Side-chain choices in a minibinder for a DUF2642 protein

The binder covered a patch of the Beijerinckiaceae DUF2642 domain-containing protein where a helix, bearing both hydrophobic residues and lysines, lies beside the C-terminal strand. All structures and binding effects described here were computed, not observed.

Target sequence: MSDKDAVMKGLLEKLVSKAKNAHRDTKITTIAGATQIISGHSVQDQEIDIGEVSISWTDGTRTFLIPYSSIDHILMV

Starting binder, 94 residues: SNLTFEEKEKAFLKAGAEKAKELLDWAAGKGYSKEDIREVASLEFLAIQLMFMADNEDEQKEILEDLMKQMSDKPKELQKAFKKFVQALRKKRN

Modelled complex:
């Protein structure tokens, strides 16, 4: 885990937590232009894994995984 | 003020976006690389949202410190300009 990844992990943990507490979705847009959404209404916190180099989560049927290096920007919506 | 949370958020995001654009335009005019400018823009998105949602000034300081760590490999003038941008967000939030 690079120093940049370790710091990004912490910033993302903070943003996702605040979005969840505010019942807001987190929208991640990749450098390639794809957009993925982490629901702010999920009741299963264990489904979100903010790891050393990537964030992953599930909506109950699909699993999403986004490396930090592929993220262009993140919005709370 | 008598604004709702949503109205305060919208005003803060708008003001933050205007300041963020000023920094990006300045950086482009200085000739910084497109990669550096994209990374600054990415961090500007985080800064605006995290500063709006920060619980207190101590958390704002933690967020600023982390953002500056992400900037640490960038030219010093760009780091200084970005720090000034984040401090302006803190001032408006408080």
């Amino acid at each position: 885990m690079s120093d940049k990844d370790a710091v990004m992990k912490g910033l993302l943990e903070k943003l996702v937590s605040k979005a969840k507490n505010a019942h807001r979705d987190t929208k991640i847009t990749t450098i390639a232009g794809a957009t993925q959404i982490i629901s702010g209404h999920s009741v299963q916190d264990q489904e979100i894994d903010i790891g050393e180099v990537s964030i992953s989560w599930t909506d109950g049927t699909r699993t999403f995984l986004i490396p930090y290096s592929s993220i262009d920007h993140i919005l709370m919506v | 003020s008598n604004l709702t949370f949503e109205e305060k958020e919208k005003a803060f995001l708008k003001a933050g976006a205007e300041k963020a654009k000023e920094l990006l335009d300045w950086a482009a005019g200085k000739g910084y690389s497109k990669e550096d400018i994209r990374e600054v823009a990415s961090l500007e998105f985080l800064a605006i949202q995290l500063m709006f949602m920060a619980d207190n000034e101590d958390e704002q300081k933690e967020i600023l410190e982390d953002l500056m760590k992400q900037m640490s490999d960038k030219p010093k003038e760009l780091q200084k300009a970005f720090k000034k941008f984040v401090q302006a967000l803190r001032k408006k939030r408080n």

The binder's second helix set F45 and Q49 against the target strand, and L46, L50 and M53 along the target helix. Its third helix and nearby loops met target K4, V7, L11, K14 and K18. Each mutant was made from, and compared with, the best design so far, called the reference.

Mutant 1. L50E/M53E likely weakened engagement with the target severely. In the binder's second helix, L50 had rested on target K14 and L15, and M53 on K18 and M76. The mutant could not be placed reliably. Despite the nearby lysines, glutamates probably suited this nonpolar packing poorly, since burying a charge is costly.

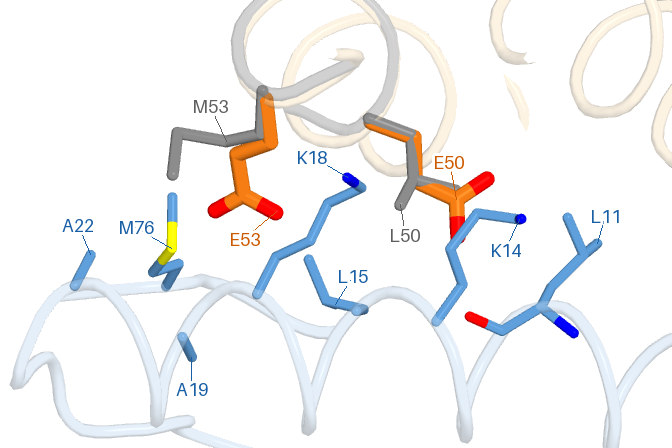
L50E/M53E overlaid on the reference pose near target K14, L15, K18 and M76, with old side chains gray, new ones orange and target residues blue. These views use one predicted model apiece and draw its polar contacts as dashes; some don't hold up in repeat predictions, and the text doesn't count them.

Mutant 2. Modeling suggested that with L46G/K74Y the binder lost much of its affinity. L46, in the second helix, had touched target M8, while loop residue K74 sat near the like charge of target K4. No dependable binding mode emerged. Losing the leucine plausibly outweighed any relief from repulsion, though the edits were not separated.

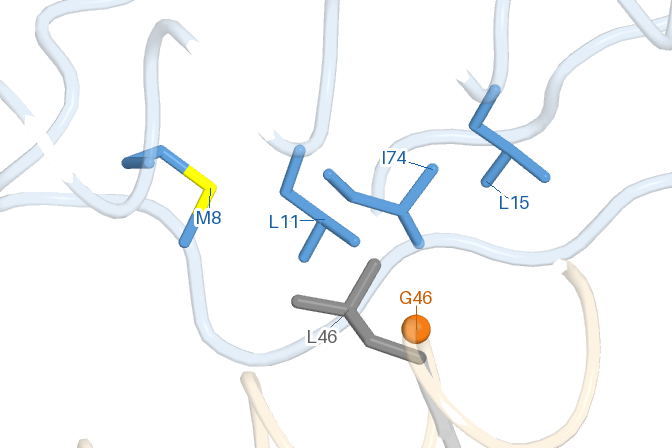
L46G beside target M8, L11, L15 and I74.

Mutant 3. R38H/L50W was expected to bind far more weakly than the reference. Second-helix R38 had lain against target I31 and formed a salt bridge with D72. The new complex was too uncertain to read. Histidine, shorter and mostly neutral, may have lost that pairing, or tryptophan may have crowded the target helix.

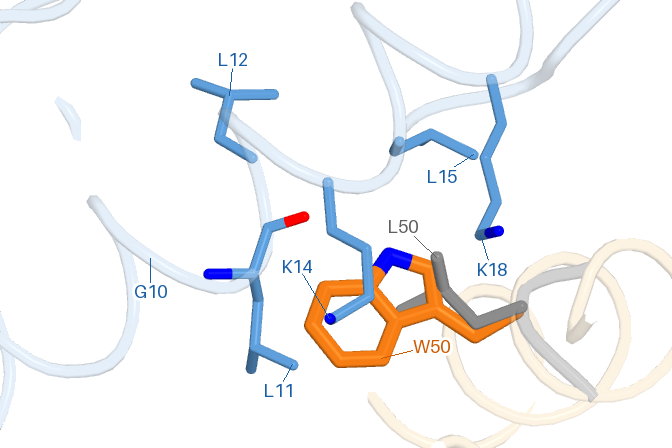
L50W overlaid on the reference pose near target L11, K14 and L15.

Mutant 4. Q49F/Q70K produced much looser predicted binding. Binder Q49 had hydrogen-bonded to the backbone of target I74 and M76, and third-helix Q70 to that of K4. No convincing arrangement was found. A phenylalanine side chain cannot make such bonds, and lysine could repel target K4, so either edit might have been responsible.

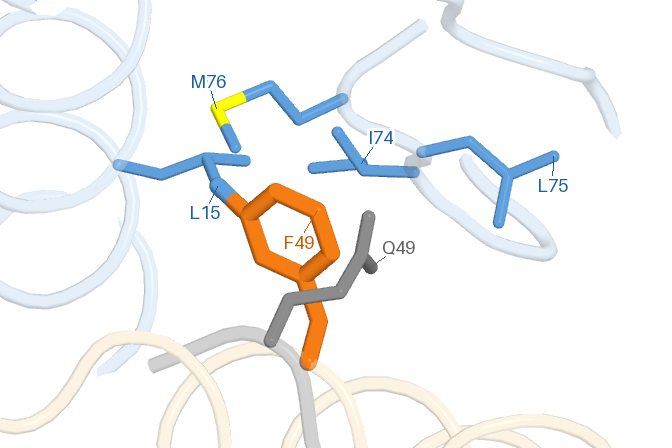
Q49F beside target I74, L75 and M76.

Mutant 5. With L67F, engagement likely faded. Third-helix L67 had only grazed target L11, whereas phenylalanine packed against it, as binder L50 now did too. These added contacts did not explain the decline, a reminder that more contact need not mean a better fit.

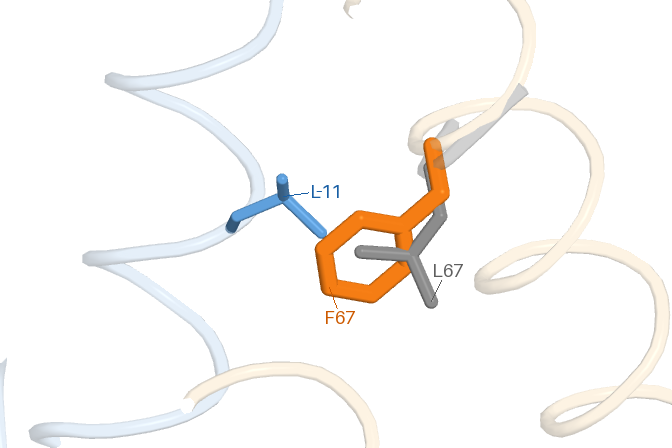
L67F beside target L11.

Mutant 6. Modeling suggested that the binder roughly retained its affinity after L46I/M53W. Isoleucine kept the contact with target M8, and tryptophan reached A22 while still covering K18 and M76. Binder L50 gained contact with target K18, but Q49 lost its hold on the target strand. Gains and losses may have cancelled, and the starting design remained the reference.

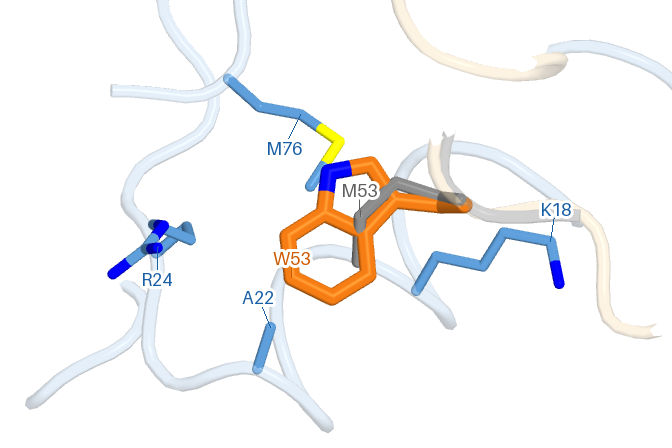
M53W among target K18, A22, R24 and M76.

Mutant 7. Q49D was predicted to bind more strongly than the reference. Aspartate kept the hydrogen bond to the target M76 backbone and packed against that residue, giving up I74 and L75. Elsewhere, the backbone of binder Q70 bonded to target K4, while E39 lost its salt bridge there. A short carboxylate may be a better partner for the strand's backbone NH. This mutant became the reference.

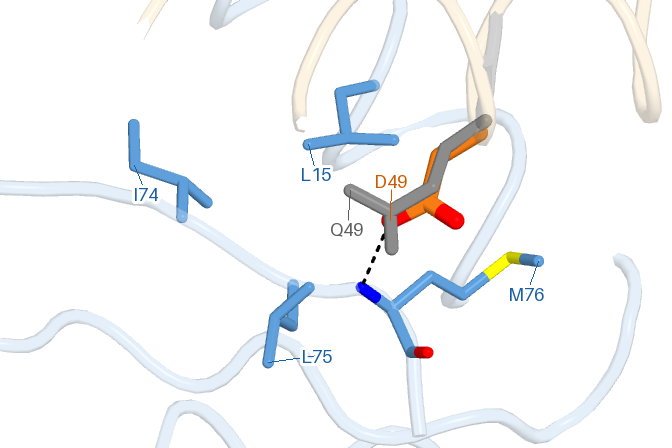
Q49D beside target I74, L75 and M76.

Mutant 8. L46Q/D49F gave far looser computed binding. In the reference, binder L46 touched target M8 and I74, and D49 bonded to the strand. The mutant had no trustworthy placement, perhaps because it offered a polar group to a hydrophobic patch and a nonpolar ring to a backbone needing a hydrogen bond.

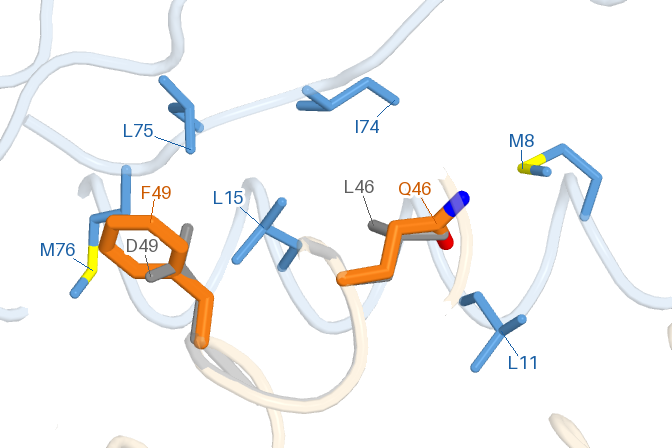
L46Q/D49F overlaid on the reference pose near target M8, I74 and M76.

Mutant 9. K69G likely reduced engagement sharply. Third-helix K69 had leaned on target V7, whereas glycine made no lasting contact. New packing of binder E62 on target K14 and L67 on L11 did not compensate. Lysine's long carbon chain probably served as a hydrophobic cover, and glycine may also have loosened the helix.

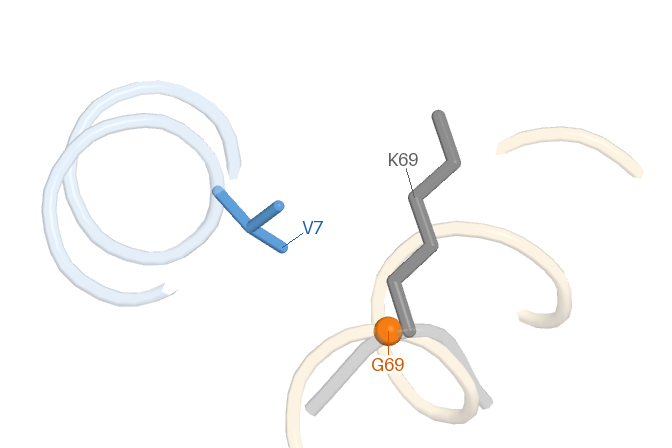
K69G beside target V7.

Mutant 10. Modeling indicated a large loss of affinity upon L50F/E59W. Third-helix E59 had formed salt bridges with target K14 and K18, close to where binder L50 packed. The mutant's position was unresolved. Lost charge pairing and an oversized ring at position 50 were both plausible causes.

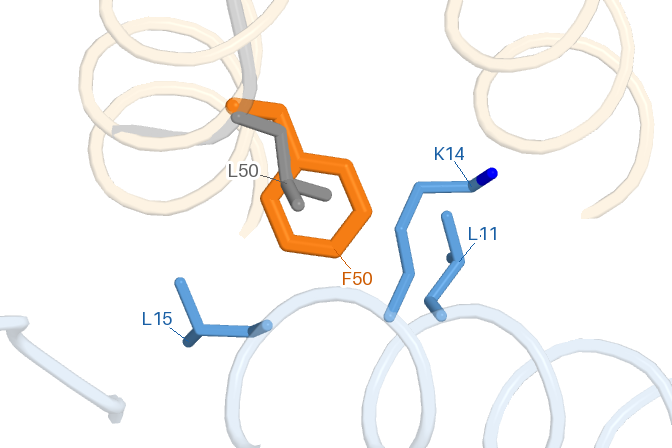
L50F overlaid on the reference pose near target L11, K14 and L15.

Mutant 11. M53E was expected to bind more weakly than the reference. Glutamate preserved the packing on target K18 and M76 and the bond from its own backbone to K18, but binder L46 lost touch with target I74. No salt bridge appeared, suggesting that position 53 mainly used the nonpolar stem of that lysine.

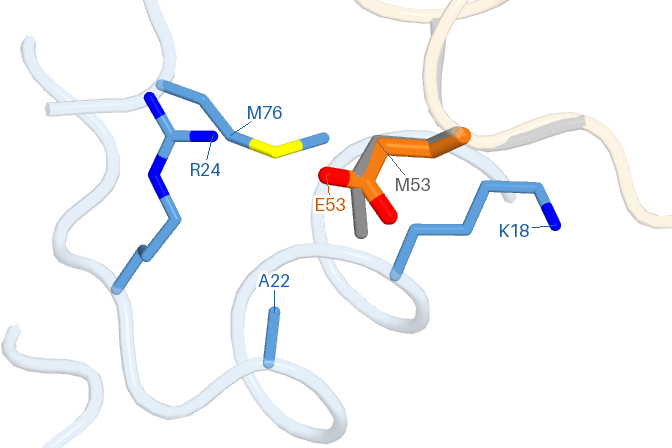
M53E among target K18, A22, R24 and M76.

Mutant 12. I63Q produced much looser predicted binding. Third-helix I63 had pressed against target K14, while glutamine merely brushed L11 and K14, and binder L46 lost contact with target M8. The branched hydrocarbon probably seated this helix better than a flexible amide could.

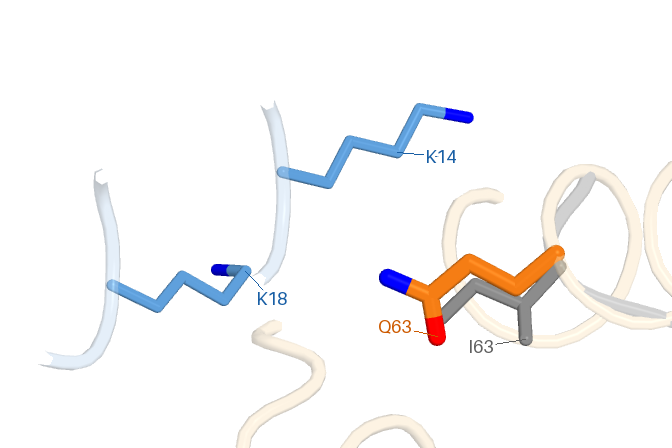
I63Q near target K14 and K18.

Mutant 13. I63D likely weakened engagement, though less drastically than glutamine had. Aspartate stayed against target K14 and formed a salt bridge with it. However, binder E62 lost its own bridge to K14, and L50 came away from target L15. The new charge pair seemed only to replace an existing one, at a cost in packing.

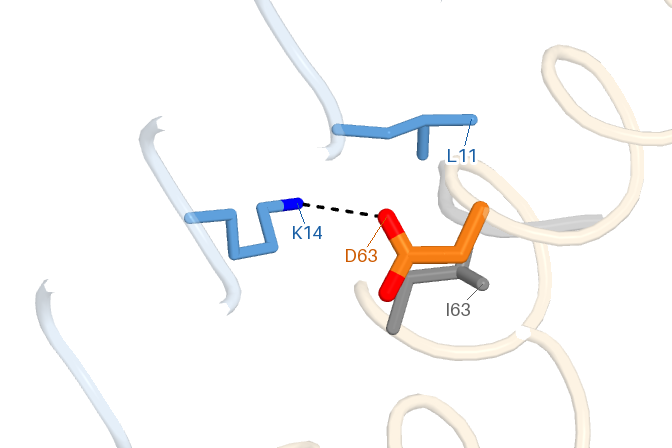
I63D near target L11 and K14.

Mutant 14. Modeling suggested that affinity fell steeply with E9Q/Q70D. First-helix position 9 lost its salt bridge to target R24, which binder E6 took up. D70 paired with target K4 and still touched V7, but binder D66 lost its V7 contact. A short, charged residue may have disturbed this nonpolar packing, although neither edit was tested alone.

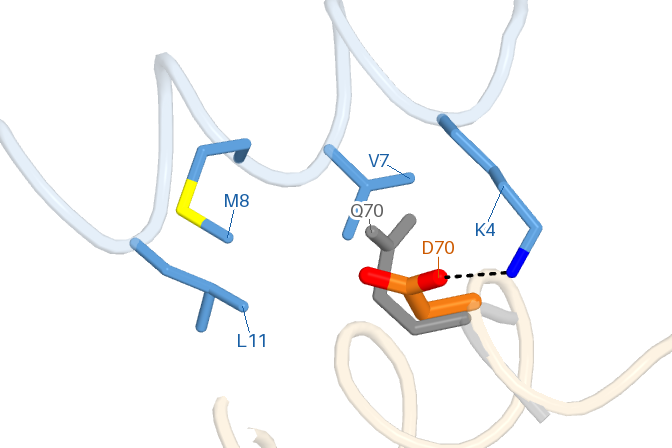
Q70D among target K4, V7, M8 and L11.

Mutant 15. E9L was predicted to bind on par with the reference. Leucine traded the salt bridge with target R24 for packing on M76, and binder E6 again paired with R24. The charge at position 9 thus appeared dispensable. The edit was not carried forward.

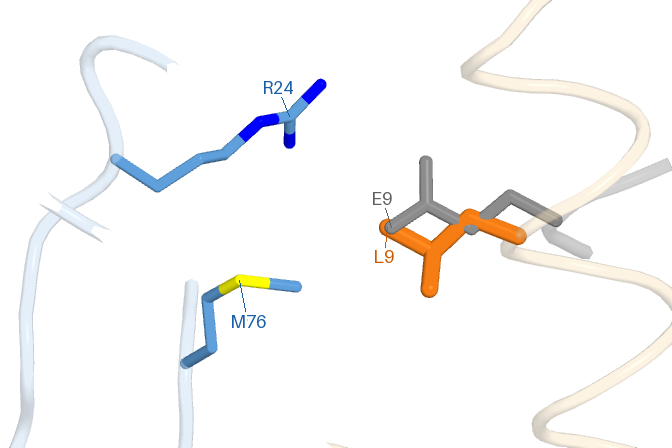
E9L near target R24 and M76.

Mutant 16. L46R/D73Y gave far looser modeled binding. Binder L46 had sat against target M8 and I74, and loop residue D73 had paired with K4. No credible complex was obtained. Arginine would bring charge into a hydrophobic patch and tyrosine would remove a salt bridge, so both could have contributed.

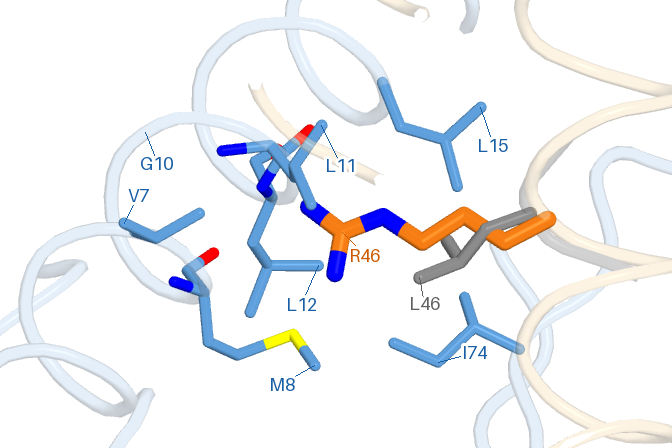
L46R overlaid on the reference pose near target M8, L11, L15 and I74.

Mutant 17. With E9D/Q70M, engagement likely remained steady. Aspartate scarcely reached target R24, while methionine kept the K4 and V7 contacts and added M8. Binder E39 regained its bridge to target K4, L50 met L11, and F52 met M76. Position 70 seemed to tolerate a long, neutral side chain, but the extra contacts brought no clear advantage and the reference stood.

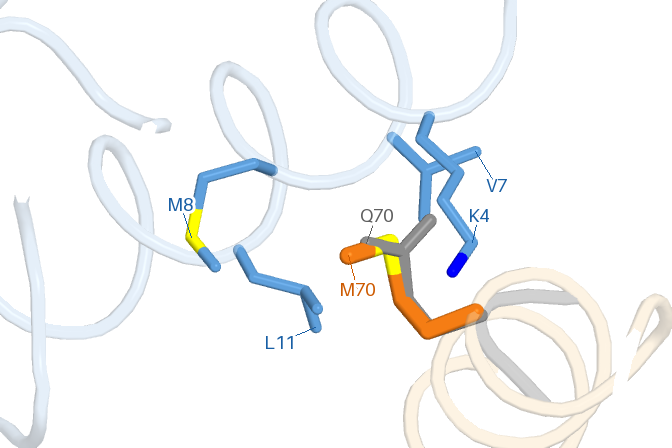
Q70M among target K4, V7, M8 and L11.

Mutant 18. Modeling pointed to a heavy loss of affinity upon F45H/L50W. Second-helix F45 had covered target H73 and L75, and the mutant could not be positioned with confidence. Histidine may have been too polar for that surface, or tryptophan too bulky for the site of binder L50.

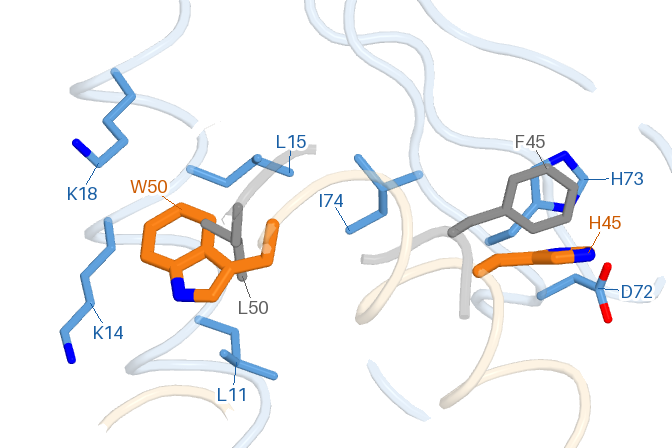
F45H/L50W near target K14, L15, H73 and I74.

Mutant 19. S42G/M53F was expected to bind more strongly than the reference. In the second helix, glycine gave up serine's hydrogen bond to the target D72 backbone. Phenylalanine kept methionine's contacts with target K18 and M76 and extended to A22. Broader packing may have helped, but tryptophan had also reached A22 without a net gain, and the glycine's share was unknown. Both edits were kept.

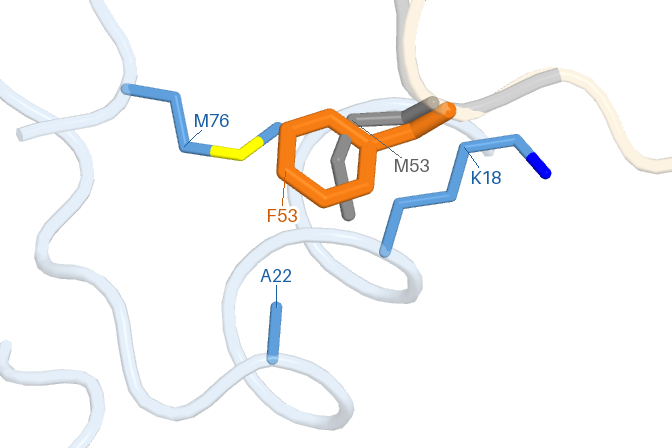
M53F among target K18, A22 and M76.

The best design overall carried S42G/Q49D/M53F. Its predicted binding ranked far above that of the start, and its interface was modeled with confidence.

Final binder: SNLTFEEKEKAFLKAGAEKAKELLDWAAGKGYSKEDIREVAGLEFLAIDLMFFADNEDEQKEILEDLMKQMSDKPKELQKAFKKFVQALRKKRN

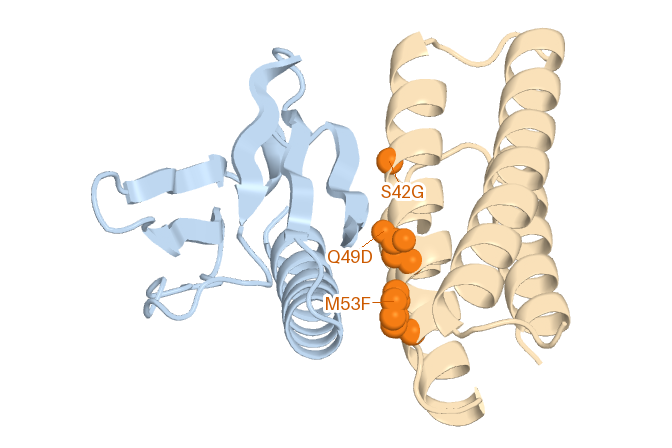
The final complex, with the target pale blue, the binder pale orange and side chains that differ from the start as orange spheres.

For this target, the predictions favored a hydrophobic center on the binder's second helix: phenylalanine at 45 over target H73 and L75, leucine or perhaps isoleucine at 46 against M8, leucine at 50 against K14 and L15, and a large nonpolar residue at 53 across K18, A22 and M76. Beside it, aspartate at 49, bonded to the strand backbone, was the only edit to improve predicted binding by itself. On the third helix they favored I63 against target K14, K69 over V7 and a long, neutral residue at 70. Binder D55, E59, E62 and D73 supplied an acidic rim for the target's lysines, while position 9 was permissive.

The predictions argued against polar replacements at 63, glutamate at 53, phenylalanine at 67 and glycine at 69. On the less certain evidence of paired edits, they also disfavored glycine or polar residues at 46, rings at 49 or 50, and charge at 50 or 70. A new salt bridge that came at the expense of nonpolar packing was a poor trade in these models.